Substitutions in a nanobody directed at a cupin domain

The target is a cupin domain-containing protein from an unclassified Dysgonomonas, and the sequence used may be just one domain of it. The site is a largely hydrophobic surface of β-strands, together with neighboring loops and a helical segment near the C-terminus.

Target sequence: MFYKSTDNVTPHKHLNEQSGYVISGKYKLISGEKEYFLSEGDTYSIPANTEHSLQIIKAGEVVDVLSPIRQDYL

Starting nanobody: QVQLQESGGGLVQAGGSLRLSCTYSGQTSRVAAFGWFRQAPGKERETVATIIVKVDRPQYADAVKGRFTISRDNAKDTVYLEMNSLKPEDTAVYYCASILASPVLNSKYNWGQGTQVTVSS

A model of the two together, with the target as the first chain:
Amino acid sequence: MFYKSTDNVTPHKHLNEQSGYVISGKYKLISGEKEYFLSEGDTYSIPANTEHSLQIIKAGEVVDVLSPIRQDYL
Amino acid sequence: QVQLQESGGGLVQAGGSLRLSCTYSGQTSRVAAFGWFRQAPGKERETVATIIVKVDRPQYADAVKGRFTISRDNAKDTVYLEMNSLKPEDTAVYYCASILASPVLNSKYNWGQGTQVTVSS
Repeated sequence: MFYKSTDNVTPHKHLNEQSGYVISGKYKLISGEKEYFLSEGDTYSIPANTEHSLQIIKAGEVVDVLSPIRQDYL
Repeated sequence: QVQLQESGGGLVQAGGSLRLSCTYSGQTSRVAAFGWFRQAPGKERETVATIIVKVDRPQYADAVKGRFTISRDNAKDTVYLEMNSLKPEDTAVYYCASILASPVLNSKYNWGQGTQVTVSS
């Protein structure tokens, strides 16, 4: 299966803080007005109410956790 | 489908310790992480700690950093949360979860039933 740039996460925000770990691949995370380039082994954190987006540079996977957990995840 | 069963909750005085256990079974080959979460009455469920299966790397919420330890024992198919220096604000139902990896910031969770931890002052 191909990953395309159209699979990127478009800019959005939410009340939940969000953090995670890059299992594989390469990503560009935009959080607030900062850019972060993420690869295997990197952790990331997105503060509450902070606009963010994600660009897939190389297809991979992340483990991504929100706190508090969204009701629809329960 | 992953089945998760928590145990080890109870009543403890502030400053005390507890160890929670979460046994897992079923289709675990796709699980990328396990985590402990908690929910106090009238509050939303929040992250406490996670552990990445591939590298056994833990992550912690700021509120528990230095006091709680998440670990795994693969021989027993169990995830632990060792809780030390407990405070009344740690009182909650604690849930274990398995977490699937996601190609985009949207990991999926499977939840256990929860175990009550009550910390008295």

Residues are numbered sequentially along each chain, not by an antibody scheme. All structures and binding changes here are computed predictions rather than laboratory measurements. Each variant is made from, and compared with, the best design so far, called the template. Substitutions are always in the nanobody.

1. L100T changes a CDR3 leucine that has no steady contact with the target. The modelled interaction is essentially unchanged, and the template stays. Threonine makes no steady contact either, which probably explains the tolerance.

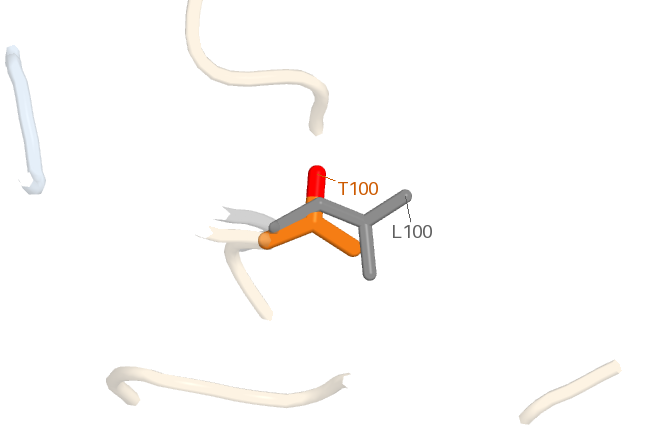
L100T, with no target residue near enough to draw; close-ups show old side chains in gray, new ones in orange and target residues in blue. Here and below, any dashes link polar atoms that lie close in one sampled model; the text counts only contacts that most of the models share.

2. R57L/V104I alters Arg57 in CDR2, which lies against target Tyr21, and Val104 in CDR3, which touches target Val9 and Ile56. The pair is predicted to boost binding and becomes the template. Leu57 keeps the Tyr21 contact, while Ile104 meets target Tyr3 and Val9. Either may suit its nonpolar surroundings better, but their contributions cannot be separated.

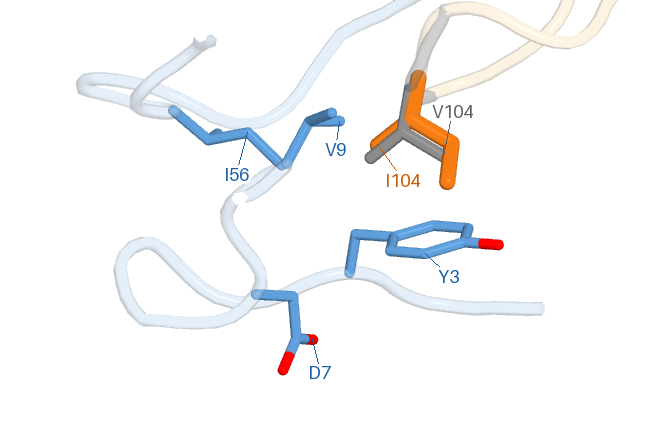
V104I with target Tyr3, Asp7, Val9 and Ile56.

3. A101L/I104L replaces CDR3 Ala101, which rests on target Glu61, and Ile104, beside target Tyr3 and Val9. Predicted binding falls sharply, and the variant is dropped. No reliable binding pose emerges, so crowding at 101 or a poorer shape at 104 remains conjecture.

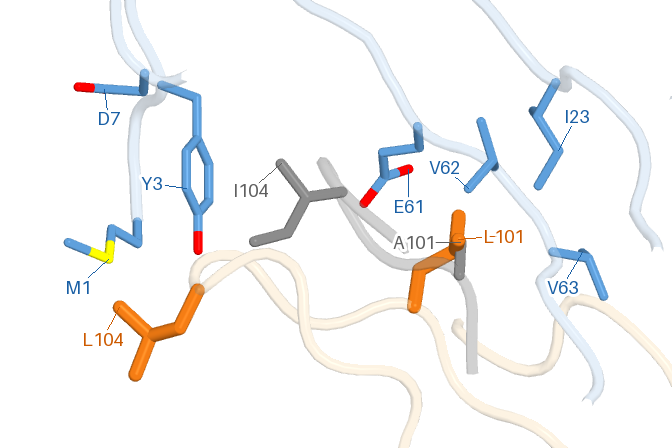
A101L/I104L laid onto the template's pose, near target Tyr3, Glu61 and Val63.

4. I99V/L105F changes two CDR3 residues: Ile99 grazes target Val63 and Val65, and Leu105 sits against target Tyr44, Leu54 and Asp64. The pair is predicted to be harmless but no help, so the template stands. Val99 contacts Val63, and Phe105 adds target Gln18, Leu29, Ile46 and His52. Losses elsewhere, including the hydrogen bond from nanobody Tyr109 to the Asp64 backbone, may offset this.

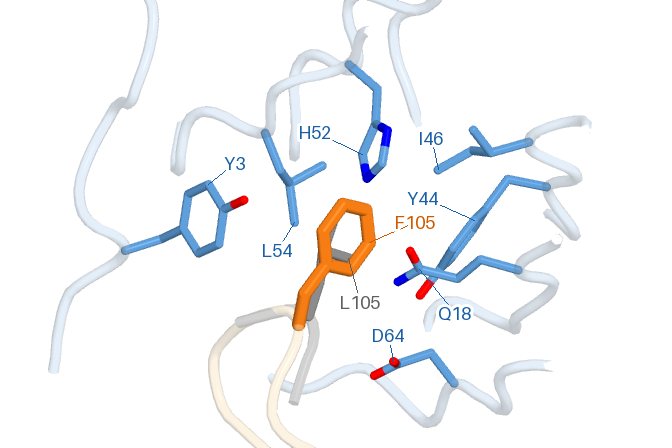
L105F among target Gln18, Tyr44, Ile46, His52, Leu54 and Asp64.

5. L105I/S107A changes the same leucine along with CDR3 Ser107, which hydrogen-bonds to the backbone of target Asp64. The modelled interaction gets weaker, and neither is kept. Ile105 leaves the leucine's pocket, its backbone bonding to target Tyr73, which Ala107 only brushes. Branching near the backbone at 105, or losing the hydroxyl at 107, may dislodge the loop.

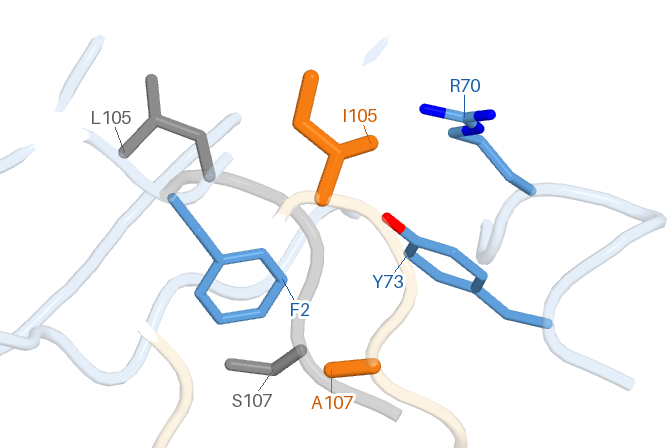
L105I/S107A with the template laid onto the new pose, near target Phe2, Arg70 and Tyr73.

6. L105F alone replaces the leucine lying against target Tyr44, Leu54 and Asp64. It is predicted to strengthen binding and joins the template. Phenylalanine retains those partners and reaches target Val9, Gln18 and His52, apparently filling the pocket more completely. The comparison suggests that I99V cancels this benefit in variant 4.

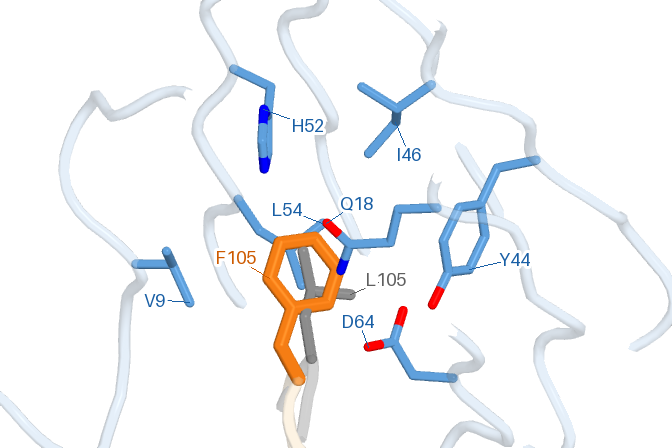
L105F with target Val9, Gln18, Tyr44, Ile46, His52, Leu54 and Asp64.

7. A32W/F105L enlarges CDR1 Ala32, which skims target Ile23 and Val63, and returns the pocket phenylalanine to leucine. The combination is predicted to be very harmful and is discarded. Trp32 presses on Ile23 and Val63, but Leu105 has only its former contacts, and the salt bridge from nanobody Lys54 to target Glu40 disappears. The emptier pocket probably accounts for some of the loss, and tryptophan's bulk may add to it.

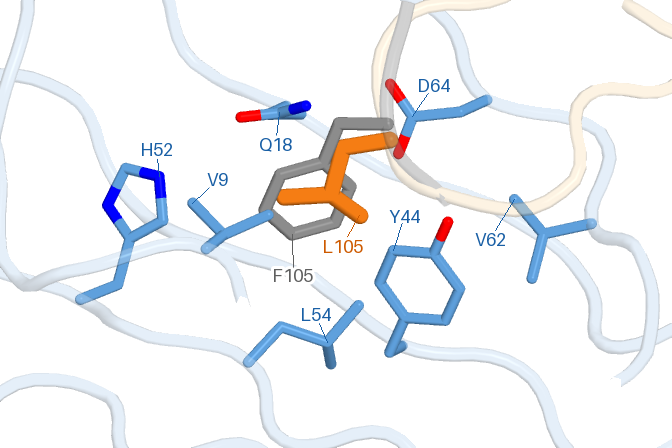
F105L with target Val9, Gln18, Tyr44, His52, Leu54 and Asp64.

8. F34Y/S102E changes CDR1 Phe34, which has no steady target contact, and CDR3 Ser102, whose backbone hydrogen-bonds to that of target Val62. Predicted binding is about the same, leaving the template in place. Tyr34 stays off the interface, and Glu102 keeps the bond, which needs no particular side chain.

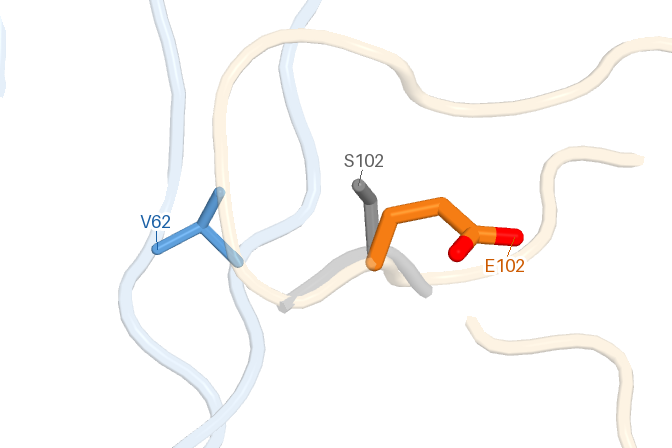
S102E, from F34Y/S102E, beside target Val62.

9. T28I/S102E pairs the same replacement of Ser102 with one at CDR1 Thr28, which also lacks a steady contact. Again the modelled interaction holds level and the template is retained. Ile28 finds no partner and the Val62 bond persists, so the target probably senses little of either side chain.

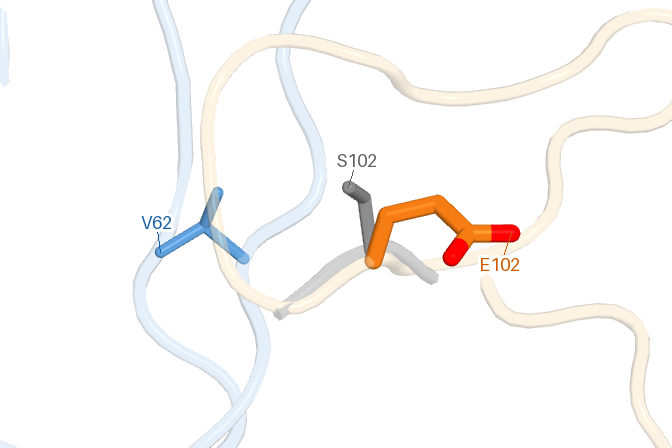
S102E, from T28I/S102E, beside target Val62.

10. S102R/F105Y puts a positive charge at the residue paired with target Val62 and adds a hydroxyl to the ring in the pocket. This is predicted to diminish binding and is not adopted. Arg102 preserves the backbone bond, but Tyr105 retains only target Val9. The pocket may not accommodate the hydroxyl, although arginine could also contribute.

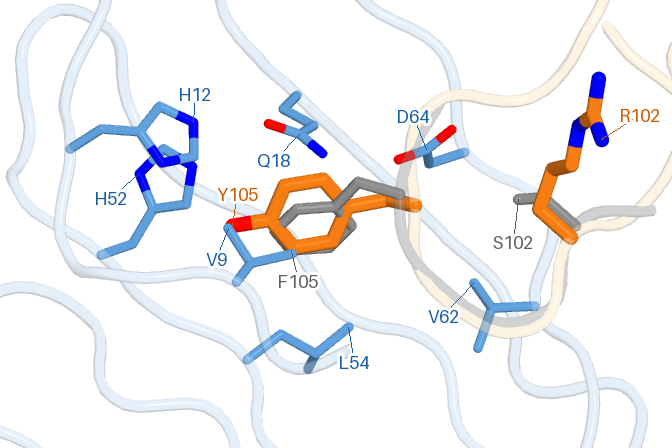
S102R/F105Y with target Val9, Gln18, His52, Leu54, Val62 and Asp64.

11. N106Y/S107L replaces two CDR3 residues that hydrogen-bond to target Asp64, with Asn106 also bonding to target Tyr73. The modelled interaction gets much weaker, so the template is unchanged. Tyr106 lies on target Phe2, Leu107 scarcely reaches Tyr73, and nanobody Ile104 loses target Val9. The small polar residues probably hold the loop in register.

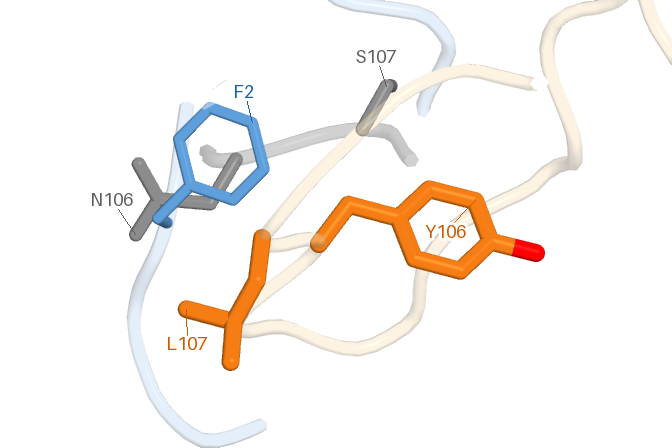
N106Y/S107L with the template laid onto the new pose, near target Phe2.

12. I99P/S102N alters Ile99, lightly touching target Val63 and Val65, and Ser102, paired with target Val62. A large loss of binding is predicted, and the variant is set aside. Asn102 keeps the backbone bond and Pro99 grazes Val63, while nanobody Ala33 and Ile52 lose that valine. Proline may distort the base of CDR3, but its effect is not isolated.

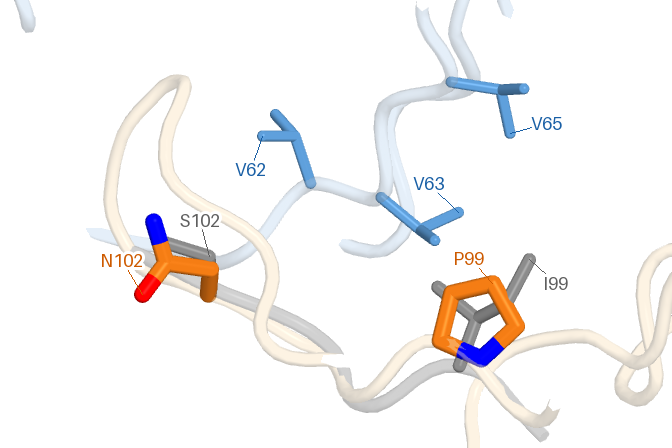
I99P/S102N with target Val62, Val63 and Val65.

13. S102A/Y109W changes Ser102, again bonded to target Val62, and CDR3 Tyr109, which rests on target Ile69 and Tyr73. The pair is predicted to weaken binding greatly and is not kept. Ala102 maintains the bond, but Trp109 moves to target Val65, and framework Phe37 loses both Val65 and Ile69. The larger ring plausibly disrupts this cluster.

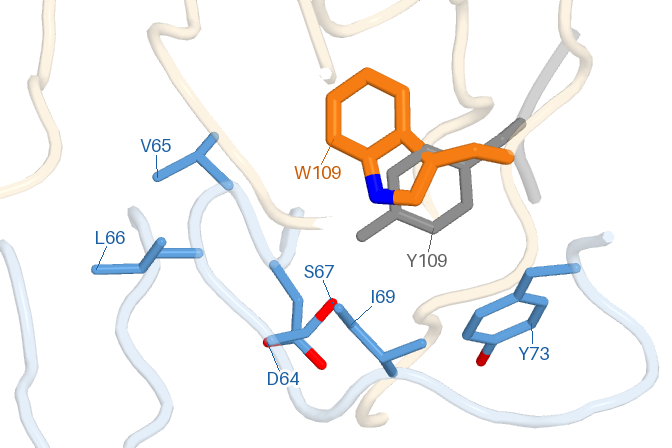
Y109W with target Asp64, Val65, Leu66, Ser67, Ile69 and Tyr73.

14. V53T changes a CDR2 valine with no steady target contact. It is predicted to be harmless, without a gain, and the template remains. Threonine has a similar shape and likewise stays clear of the target.

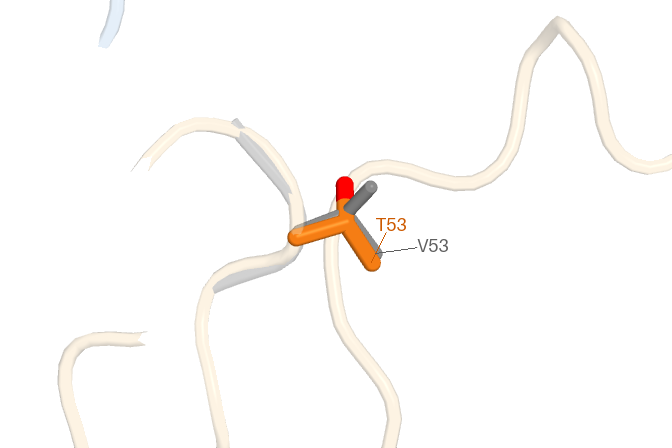
V53T, with no target residue close enough to draw.

15. L100T/S102D changes Leu100, still without a steady contact, and Ser102, opposite target Val62. The modelled interaction gets stronger, and both enter the template. Thr100 just reaches Val62, and Asp102 keeps the backbone bond. The contacts do not explain the gain. L100T alone is neutral in an earlier template, which hints at a role for aspartate without establishing it.

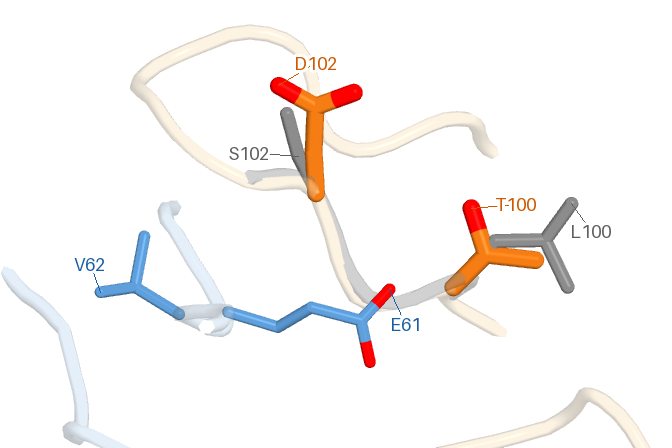
L100T/S102D with target Glu61 and Val62.

16. I104V/F105L restores the starting residues in place of Ile104, now on target Val9, Leu54 and Ile56, and Phe105 in the adjoining pocket. This is predicted to diminish binding severely and is rejected. Val104 hardly reaches Val9, and Leu105 holds only target Asp64. Shrinking both side chains seems to leave too little bulk to seat the loop.

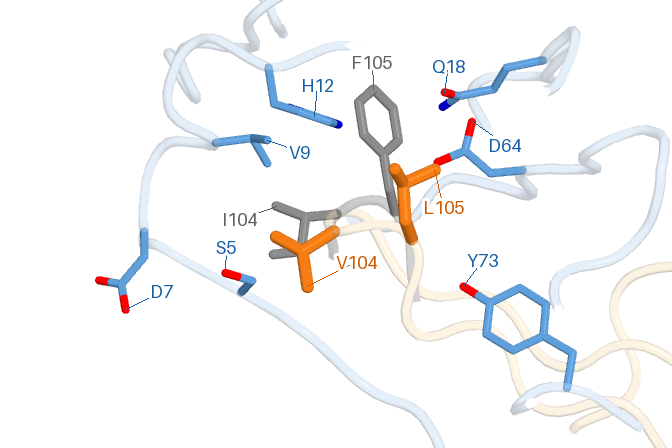
I104V/F105L with target Val9, His12, Gln18, Asp64 and Tyr73.

17. A32P/F34Y changes Ala32, in slight contact with target Ile23 and Val63, and Phe34, which has no steady partner. The pair is predicted to be helpful and becomes the template. Pro32 settles on Val63, nanobody Ile99 closes onto target Val63 and Val65, and Tyr34 remains off the interface. Proline may stiffen CDR1 while adding compact nonpolar surface, though neither substitution is tested alone.

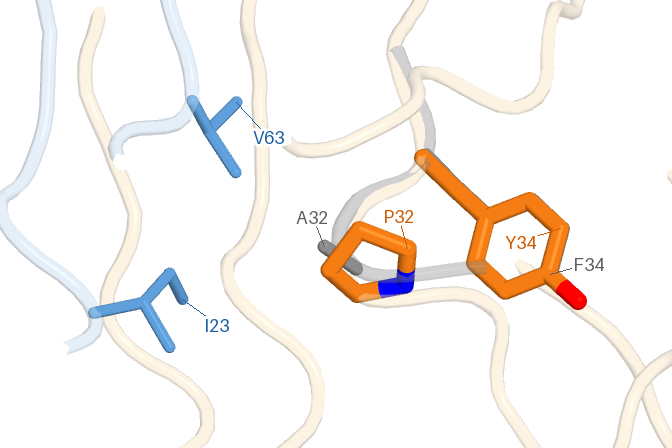
A32P/F34Y with target Ile23 and Val63.

18. K54I/F105D replaces the CDR2 lysine that forms a salt bridge with target Glu40 and the phenylalanine in the pocket. Predicted binding drops steeply, and the template is kept. No dependable pose is found. Isoleucine cannot form the salt bridge, and aspartate would bring a negative charge into a largely nonpolar pocket beside target Asp64, so either could be responsible.

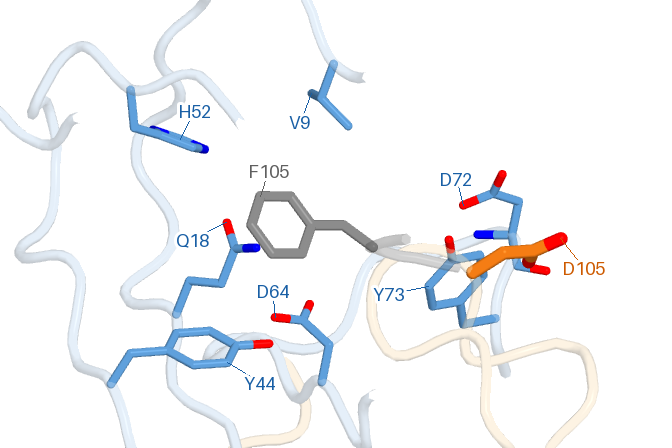
F105D laid onto the template's pose, near target Val9, Gln18, Tyr44, His52 and Asp64.

The best design is variant 17, which carries A32P/F34Y/R57L/L100T/S102D/V104I/L105F. It is predicted to bind much more strongly than the starting nanobody, and its modelled interface is confident.

Final nanobody: QVQLQESGGGLVQAGGSLRLSCTYSGQTSRVPAYGWFRQAPGKERETVATIIVKVDLPQYADAVKGRFTISRDNAKDTVYLEMNSLKPEDTAVYYCASITADPIFNSKYNWGQGTQVTVSS

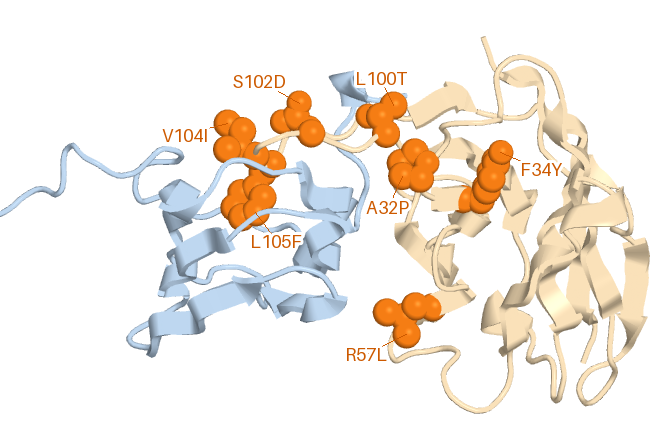
The final complex, with the target in pale blue, the nanobody in pale orange and side chains that differ from the start as orange spheres.

The predictions favor a binder that fills the pocket around target Tyr44, His52 and Leu54 with phenylalanine at 105, the only substitution shown to help by itself. Isoleucine at 104 covers the neighboring target Val9 and Ile56. The strand from target Val62 to Leu66 supplies backbone hydrogen bonds, including one to position 102, where the best design has aspartate, and one to the small polar Ser107. Compact nonpolar residues at 32 and 99 suit target Val63.

Around this core, the favored design keeps Leu57 against target Tyr21, Lys54 opposite target Glu40, and Phe37, Arg45, Tyr109 and Trp111 against target Ile69 and its neighbors. Those framework positions were never varied. The predictions argue against smaller, polar or charged residues at 105. With less certainty, because the substitutions come in pairs, they also disfavor tryptophan at 32 or 109, proline at 99, and bulky replacements at 101, 106 and 107.